The target is a DUF192 domain-containing protein from a Phycisphaerae bacterium (the sequence may be one domain of it): MYRATILVTLWLSMFLLPAGCQEPDKVQRLPTLQMQIGNKNFTLEVADTEQAQQAGLMFRDSMPADHGMIFVFDKAEVQGFWMKNTRIPLDIIYVAPDGIVVAIKPMQPFDLRSTSSDKPAQYAIELNQGAAAACGLKKGDKLTIPAPPKKGPASTQSR
The starting design, a 76-residue minibinder: DKLEEFKRMLEDEDEDILEVLVEILDYVQEQLEAGASVEEMRPFMEFGLEIIEKSEDPNSLPFRQLKSEFEELMNQ

Predicted starting complex, target first:
């Protein structure tokens, strides 16, 4: 009993710096929602805070084929996205407040050019490149955007 | 002199503002890593922030990201 206590005590006091371990708790984990896009259902991480939107999908090497991210802006305006520090080839889908798809554009890894929504968009959805075409999504289609998880409640992402 | 070079680049309407701002950011980061002080680099970061504020779309995601990066470097 006291041998385990000694190890645990030393471990607790020095636990902050395990050399070979990444800290999984520092990986930004966003709440998700499910929504149908075209003929497929996707799991979308919700970026509705400044910090989440600035991080986006940066530094990720891959994501599941049915995964993506939805950006929820405070107001509809012409939006611009780039691919700084972004390794995954993406499609961006810009969506008006009424759920109408106003633009679908490809984005290449590391491209620093801004990709415009051309028209005001309240939402942007990032998917793996090619996914929008594969699910049959077209400009002018109407999406039903679920209500995102509220920021105030702790996300249901615990464990 | 380097600052005047960046200013001249932004006077060229063919230059992409976002690309020039990234060049400024990269230059500042490189100089800080090489031992330059934040005070020496402040004019570059202030110039970058000024360009962002004067842009037609300072709230676009690329400009918001650049602003955050410049501000983080200034707070070192």
């Amino acid at each position: 009993m006291y041998r385990a206590t000694i190890l645990v005590t030393l471990w607790l006091s020095m636990f902050l710096l395990p050399a070979g371990c990444q800290e999984p708790d520092k990986v930004q984990r966003l709440p998700t929602l499910q929504m149908q896009i075209g003929n497929k259902n996707f799991t979308l991480e919700v970026a509705d805070t400044e910090q989440a939107q600035q991080a986006g999908l940066m530094f990720r090497d891959s994501m599941p084929a049915d995964h993506g991210m939805i950006f929820v802006f405070d107001k509809a305006e012409v939006q611009g996205f780039w691919m700084k520090n972004t390794r995954i080839p993406l499609d961006i889908i810009y969506v008006a407040p009424d759920g109408i798809v106003v633009a679908i554009k490809p984005m290449q890894p590391f491209d620093l050019r801004s990709t415009s929504s051309d028209k005001p968009a309240q939402y942007a959805i990032e998917l793996n490149q090619g996914a929008a075409a594969a699910c049959g999504l077209k400009k002018g289609d109407k999406l039903t955007i679920p209500a995102p998880p509220k920021k105030g409640p702790a996300s249901t992402q615990s464990r | 002199d380097k600052l005047e070079e960046f200013k001249r680049m932004l006077e060229d309407e063919d230059e992409d503002i976002l690309e020039v701002l990234v060049e400024i950011l990269d230059y500042v980061q490189e100089q800080l890593e090489a031992g330059a002080s934040v005070e020496e680099m402040r004019p570059f970061m202030e110039f970058g922030l000024e360009i962002i504020e004067k842009s037609e779309d300072p709230n676009s995601l690329p400009f918001r990201q650049l602003k955050s990066e410049f501000e983080e470097l200034m707070n070192q």

Every structure here is a computer model, and every effect on binding is a prediction scored from such models, not a measurement.

Q: The starting design is the first working design. Does L61R/P62Y/Q65R improve binding to the target, or is it a liability?

A: It's a liability, with predicted binding far worse, so the working design stays as it was. All three positions lie on the binder's fourth helix. In the working design, Leu61 packs against the target's Gln53, Gln54 and Phe81, Pro62 sits against Gly80, Phe81 and Trp82, and Gln65 packs on Gln54 and Trp82 and hydrogen-bonds to Trp82. With the replacements, the model no longer places any of the three reliably. A likely reason is that two bulky, charged arginines suit this partly aromatic surface poorly, but the three changes can't be separated.

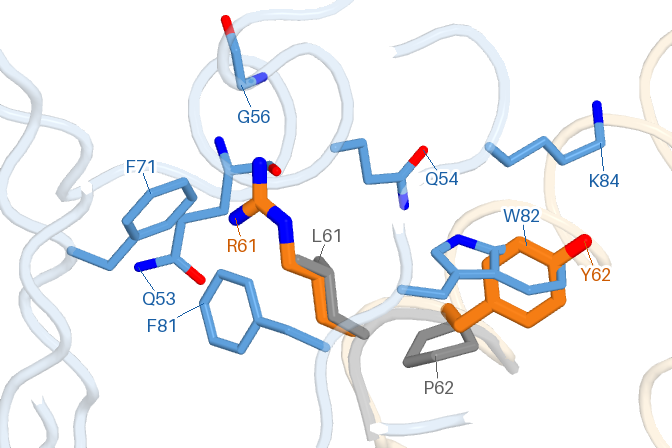
Close-up of L61R and P62Y, with the variant laid onto the earlier design's pose: old side chains gray, new ones orange, and target residues blue, including Gln53, Gln54, Phe81 and Trp82. Only one of the repeated predictions is pictured each time, with dashes for its possible hydrogen bonds; the description keeps to bonds found in a majority of the models.

Q: Does L18Y strengthen or weaken the complex with the target?

A: It weakens it, by prediction, and the working design is unchanged. Leu18 is on the binder's second helix, where it packs against the target's Trp82. Tyr18 still does so and also reaches Ser114, so the local contacts don't account for the loss. Elsewhere, the binder's Ser68 loses its hydrogen bond to the target's Gln54. Perhaps the larger, more polar tyrosine fits less well than the compact, greasy leucine.

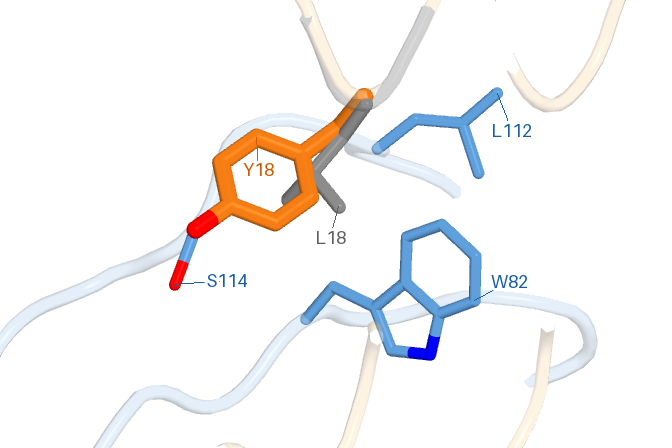
Close-up of L18Y, with the old binder laid onto the new pose and the target's Trp82, Leu112 and Ser114 drawn.

Q: True or false: D16N/L61I makes the binder a weaker binder of the target.

A: False; it is predicted to become a stronger binder, and both replacements are carried forward. Residue 16 is in the loop before the second helix. Asp16 has no lasting contact with the target, while Asn16 lightly touches the target's Leu112 and Arg113. On the fourth helix, Ile61 keeps Leu61's packing on Gln53 and Phe81 but gives up Gln54. It also gains a hydrogen bond between its own backbone and that of the target's Gly80, and the binder's neighboring Ser60 now packs on Gly80. Isoleucine presumably helps by staying greasy, though the pair doesn't show which change matters more.

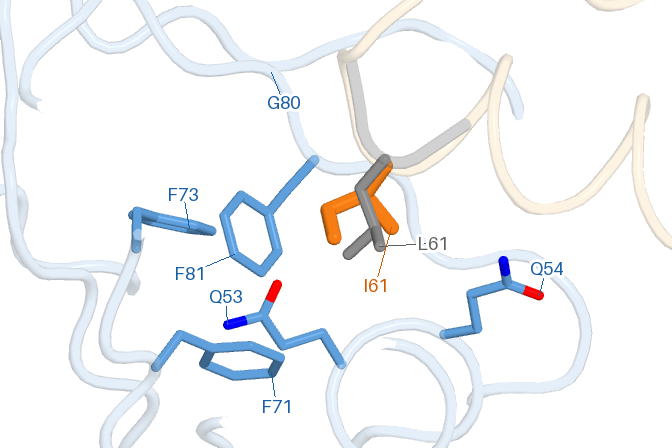
Close-up of L61I, with target residues including Gln53, Gly80 and Phe81 drawn.

Q: If it isn't too much trouble, could you let me know whether E19D is likely to hurt the interaction with the target?

A: Yes, it likely hurts it: predicted binding is far worse, and the working design keeps Glu19. This residue is on the second helix, where it packs against the target's Leu112. Asp19 makes only slight contact there, the modelled pose moves, and the binder's Ser68 loses its hydrogen bond to the target's Gln54. The charge is the same in both residues, so the likelier cause is aspartate's shorter side chain.

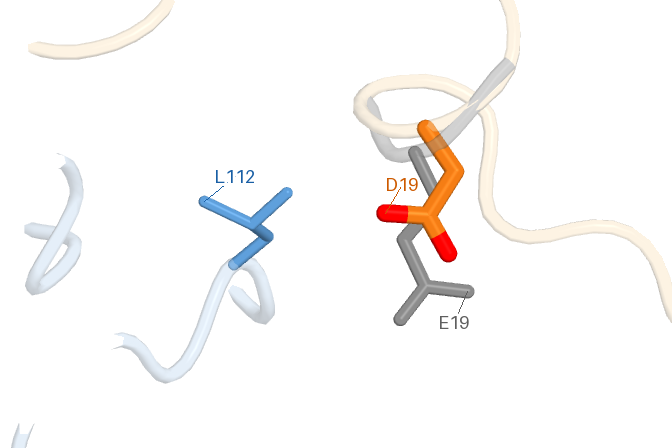
Close-up of E19D, with the target's Leu112 drawn.

Q: Would you keep the N16D/S68H variant or drop it?

A: Drop it; predicted binding suffers, and the working design stands. At position 16, in the loop, asparagine and aspartate make the same faint contact with the target's Leu112 and Arg113. The visible change is on the fourth helix: Ser68 hydrogen-bonds to the target's Gln54, whereas His68 merely brushes it. The binder's pose also shifts. The bulkier histidine may be a poor substitute for small, polar serine, but with two replacements made together the blame can't be assigned.

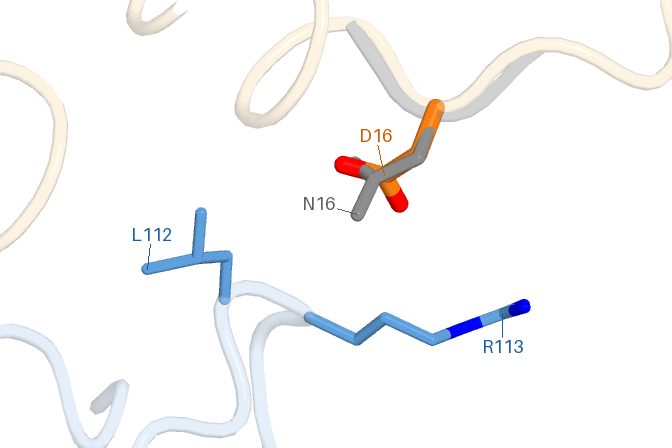
Close-up of N16D, with the old binder laid onto the new pose and the target's Leu112 and Arg113 drawn.

Q: Does Q65N/E69D improve binding, or is it a liability?

A: Neither; the prediction is neutral, and the working design is kept. Both positions are on the fourth helix. Gln65 packs on the target's Gln54 and Trp82 and hydrogen-bonds to Trp82. Asn65 keeps the packing but trades that bond for one to the backbone of Gln54. Meanwhile Glu69 has a salt bridge with the target's Lys84, and the shorter Asp69 makes only a glancing contact. The pose shifts too. One plausible reading is that the new hydrogen bond offsets the lost salt bridge.

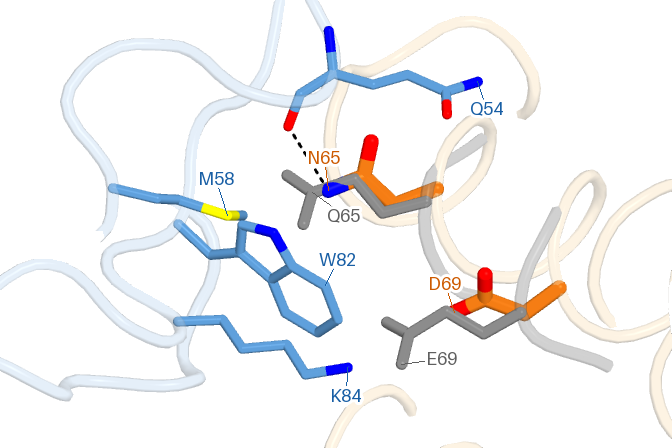
Close-up of Q65N and E69D, with the target's Gln54, Met58, Trp82 and Lys84 drawn.

Q: Does E23A strengthen or weaken the complex with the target?

A: It does neither, as far as the prediction can tell, and the working design keeps Glu23. Although this residue is on the second helix, it has no lasting contact with the target, and neither does Ala23. The modelled pose moves somewhat, but removing a charged side chain that doesn't engage the target would be expected to cost little.

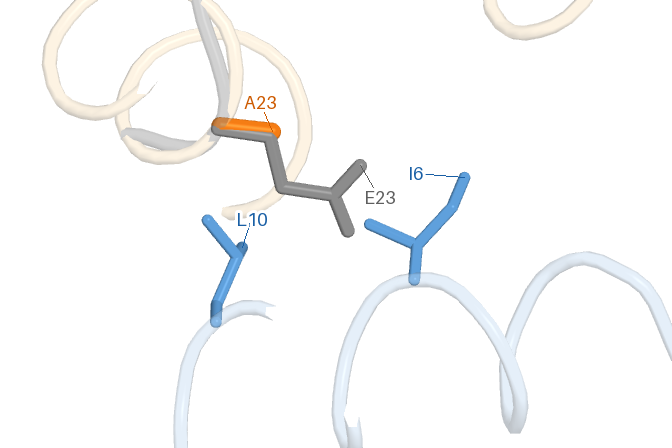
Close-up of E23A, with the old binder laid onto the new pose and the target's Ile6 and Leu10 drawn.

Q: True or false: L18D/V22A makes the binder a weaker binder of the target.

A: True; it is predicted to become far weaker, and the working design is untouched. These second-helix residues both face the target: Leu18 packs on Trp82 and Ser114, and Val22 on Trp82, Lys84 and Leu112. After the change, neither contact can be modelled with confidence. Swapping leucine for a charged residue and valine for a smaller one removes greasy surface facing Trp82, which probably matters, but this variant alone doesn't say which loss is worse.

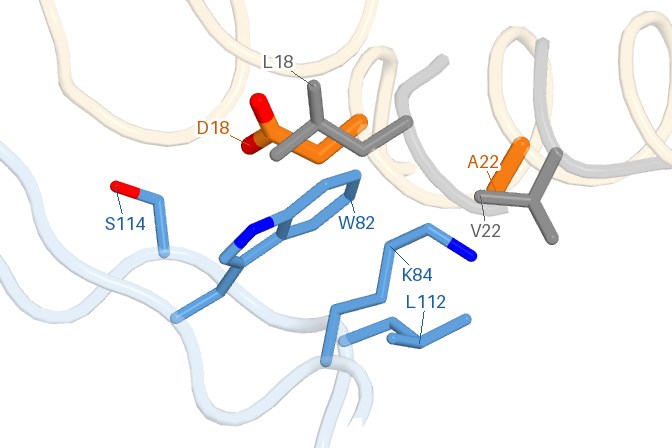
Close-up of L18D and V22A, with the target's Trp82, Lys84, Leu112 and Ser114 drawn.

Q: If it isn't too much trouble, could you let me know whether L18I/L66I/E69K is likely to hurt the interaction with the target?

A: Yes, it likely hurts it, and badly by prediction; the working design remains. Ile18 on the second helix still packs on the target's Trp82 and Ser114, and Ile66 on the fourth still packs on Trp82, as the leucines did. The clear change is at position 69, where glutamate's salt bridge with the target's Lys84 disappears and Lys69 makes no steady contact. The pose shifts as well. Two like charges would tend to repel, which may contribute, but the three replacements are not tested apart.

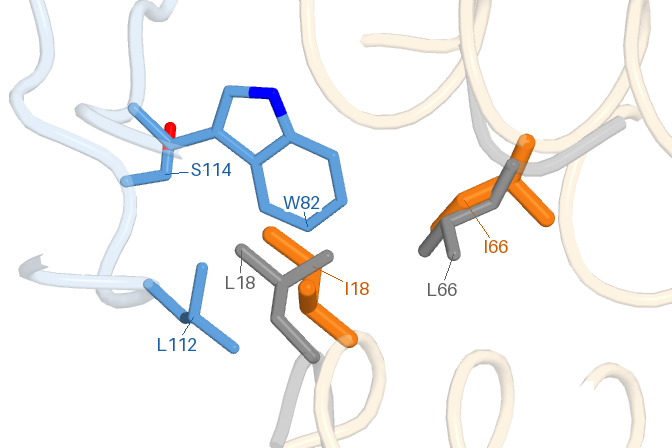
Close-up of L18I and L66I, with the target's Trp82, Leu112 and Ser114 drawn.

Q: Would you keep the L18D variant or drop it?

A: Drop it; predicted binding suffers greatly, and Leu18 stays in the working design. Here the replacement stands alone. Asp18 still touches the target's Trp82, and its side chain hydrogen-bonds to the backbone of Ser114. The binder's Asn59 also gains a hydrogen bond to the target's Glu77, while Ser68 loses its bond to Gln54 and the pose shifts. The new polar contacts evidently don't compensate, probably because a charged group is a poor replacement for a greasy one beside tryptophan.

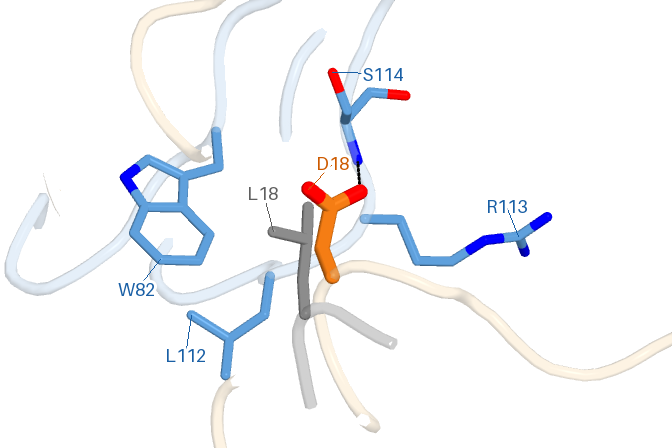
Close-up of L18D, with the target's Trp82, Leu112, Arg113 and Ser114 drawn.

Q: Does P62F/R64S improve binding, or is it a liability?

A: It's a liability, with predicted binding far worse, and the working design doesn't change. On the fourth helix, Pro62 packs against the target's Phe81 and Trp82, while Arg64 packs on Glu50, forms a salt bridge with it and hydrogen-bonds to Gln53. The model finds no dependable placement for Phe62 or Ser64. Serine has no charge with which to pair with Glu50, a probable part of the cost, though phenylalanine's share is unknown.

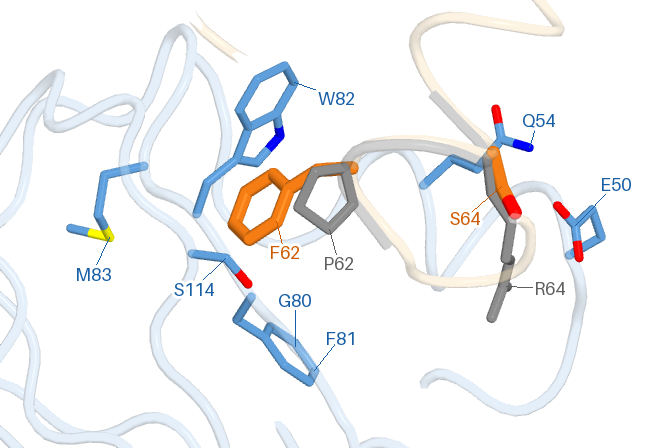
Close-up of P62F and R64S, with the variant laid onto the earlier design's pose and target residues including Glu50, Phe81 and Trp82 drawn.

Q: Does L18F strengthen or weaken the complex with the target?

A: It weakens it, by prediction, so the working design keeps Leu18. On the second helix, Phe18 packs on the same two target residues as leucine, Trp82 and Ser114. The recorded difference is elsewhere: the binder's Ser60 no longer packs on the target's Gly80. Phenylalanine is greasy like leucine, so its greater bulk is the more likely problem.

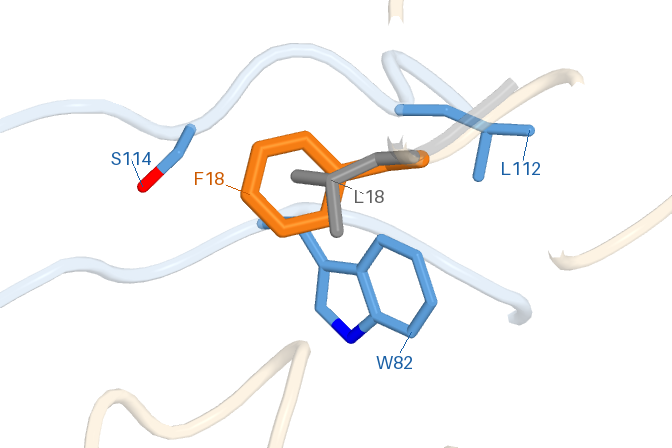
Close-up of L18F, with the target's Trp82, Leu112 and Ser114 drawn.

Q: True or false: D26E/P58A/S60T makes the binder a weaker binder of the target.

A: False; it is predicted to become a stronger binder, and all three replacements join the working design. Residue 26, on the second helix, and residue 58, in the loop before the fourth, have no lasting target contact before or after. Residue 60, in that same loop, does: Ser60 packs on the target's Gly80, and Thr60 packs on both Gln79 and Gly80. Threonine's extra methyl group may help, but the other two changes could contribute too.

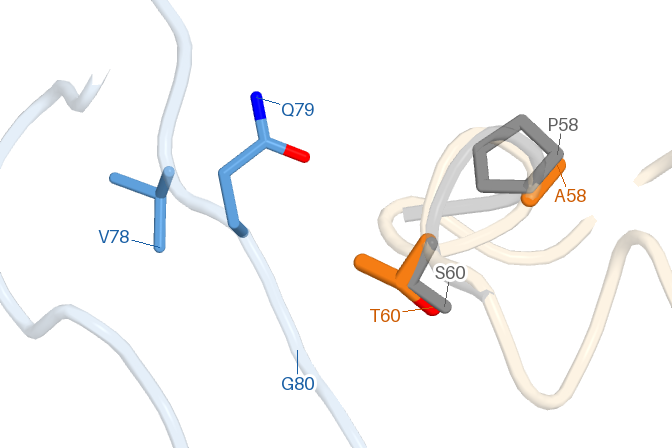
Close-up of P58A and S60T, with the old binder laid onto the new pose and the target's Val78, Gln79 and Gly80 drawn.

Q: If it isn't too much trouble, could you let me know whether P62L/R64K/L66G is likely to hurt the interaction with the target?

A: Yes, it likely hurts it, with predicted binding far worse; the working design is retained. On the fourth helix, Pro62 packs on the target's Gly80, Phe81 and Trp82, Arg64 has a salt bridge with Glu50 and a hydrogen bond to Gln53, and Leu66 packs on Trp82. None of the three new residues is placed with confidence. Lysine keeps the positive charge, but glycine has no side chain to cover Trp82, which may be one reason among several.

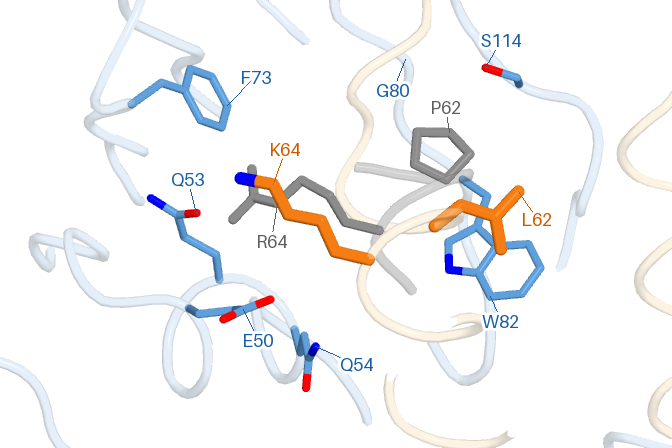
Close-up of P62L and R64K, with target residues including Glu50, Gln53, Gly80 and Trp82 drawn.

Q: Would you keep the I61S/P62Q variant or drop it?

A: Drop it; predicted binding suffers severely, and the working design is unaltered. At the start of the fourth helix, Ile61 packs on the target's Gln53 and Phe81 and shares a backbone hydrogen bond with Gly80, while Pro62 packs on Gly80, Phe81 and Trp82. Neither Ser61 nor Gln62 has a trustworthy modelled position. Both replacements put polar side chains where greasy ones faced aromatic residues, a plausible joint cause.

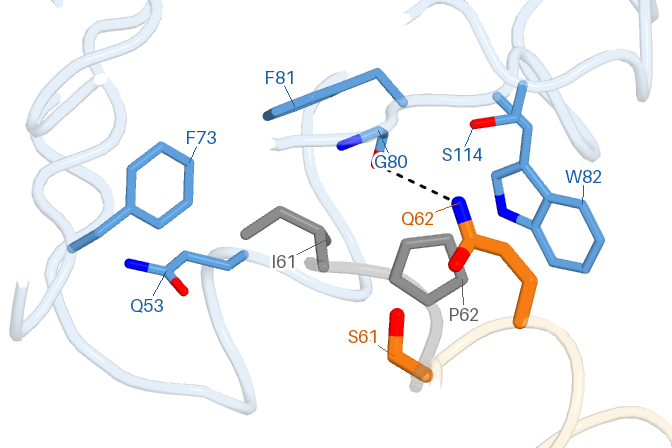
Close-up of I61S and P62Q, with target residues including Gln53, Gly80, Phe81 and Trp82 drawn.

Q: Does S55Q improve binding, or is it a liability?

A: It improves binding, by prediction, and Gln55 enters the working design. Residue 55 is in the loop leading to the fourth helix, and neither serine nor glutamine has a steady contact with the target. The contacts therefore offer no explanation. Any benefit would have to be indirect, and nothing here shows how.

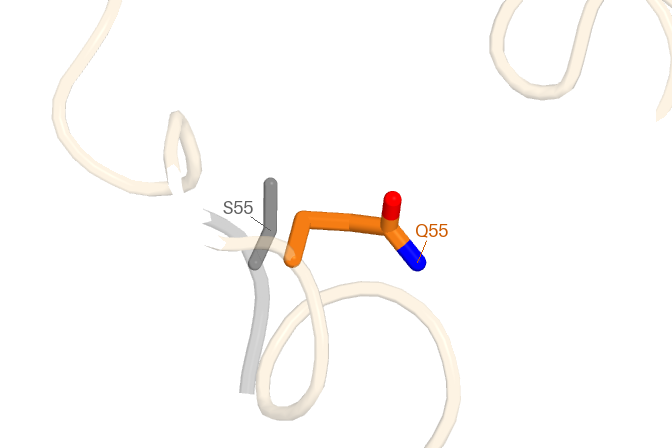
Close-up of S55Q, with no target residue close enough to be drawn.

The working design after this last variant is the best overall, and is predicted to bind far better than the starting design. It carries D16N, D26E, S55Q, P58A, S60T and L61I: DKLEEFKRMLEDEDENILEVLVEILEYVQEQLEAGASVEEMRPFMEFGLEIIEKQEDANTIPFRQLKSEFEELMNQ

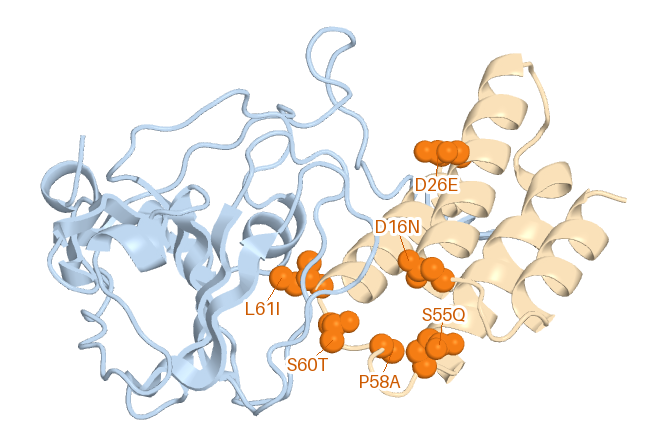
The whole final complex, with the target pale blue, the binder pale orange, and the side chains that differ from the start shown as orange spheres.

Q: What does this target want from a binder?

A: The predictions favor two helices closing around the target's Trp82. On the second helix, position 18 wants leucine: tyrosine and phenylalanine are each predicted worse alone, and aspartate far worse. Glu19 should keep its full length against Leu112. Val22 packs on Trp82, Lys84 and Leu112, but its replacement was tried only alongside L18D, so its own importance is unproven.

On the fourth helix, position 61 favors a greasy residue, and isoleucine appears in the best design, packing on Gln53 and the aromatic Phe71, Phe73 and Phe81. Pro62 is best left alone: tyrosine, phenylalanine, leucine and glutamine all appear in failing variants, though always with other changes. Arg64 pairs with Glu50, and both serine and lysine there occur only in failing combinations. Leu66 covers Trp82, and a greasy side chain seems the sensible choice, although isoleucine was not tested by itself.

The rim is less settled. Gln65 and Glu69 tolerate a joint change to asparagine and aspartate, but lysine at 69, facing Lys84, is best avoided. A small, polar serine at 68 can hydrogen-bond to Gln54. In the loops, Asn16 hydrogen-bonds to the backbone of Leu112 in the final model, and Thr60 packs on Gln79 and Gly80; both arrived with other replacements, so their separate value is uncertain. Away from the contacts, position 23 seems indifferent, yet S55Q is a reminder that a residue that doesn't touch the target can still alter the prediction.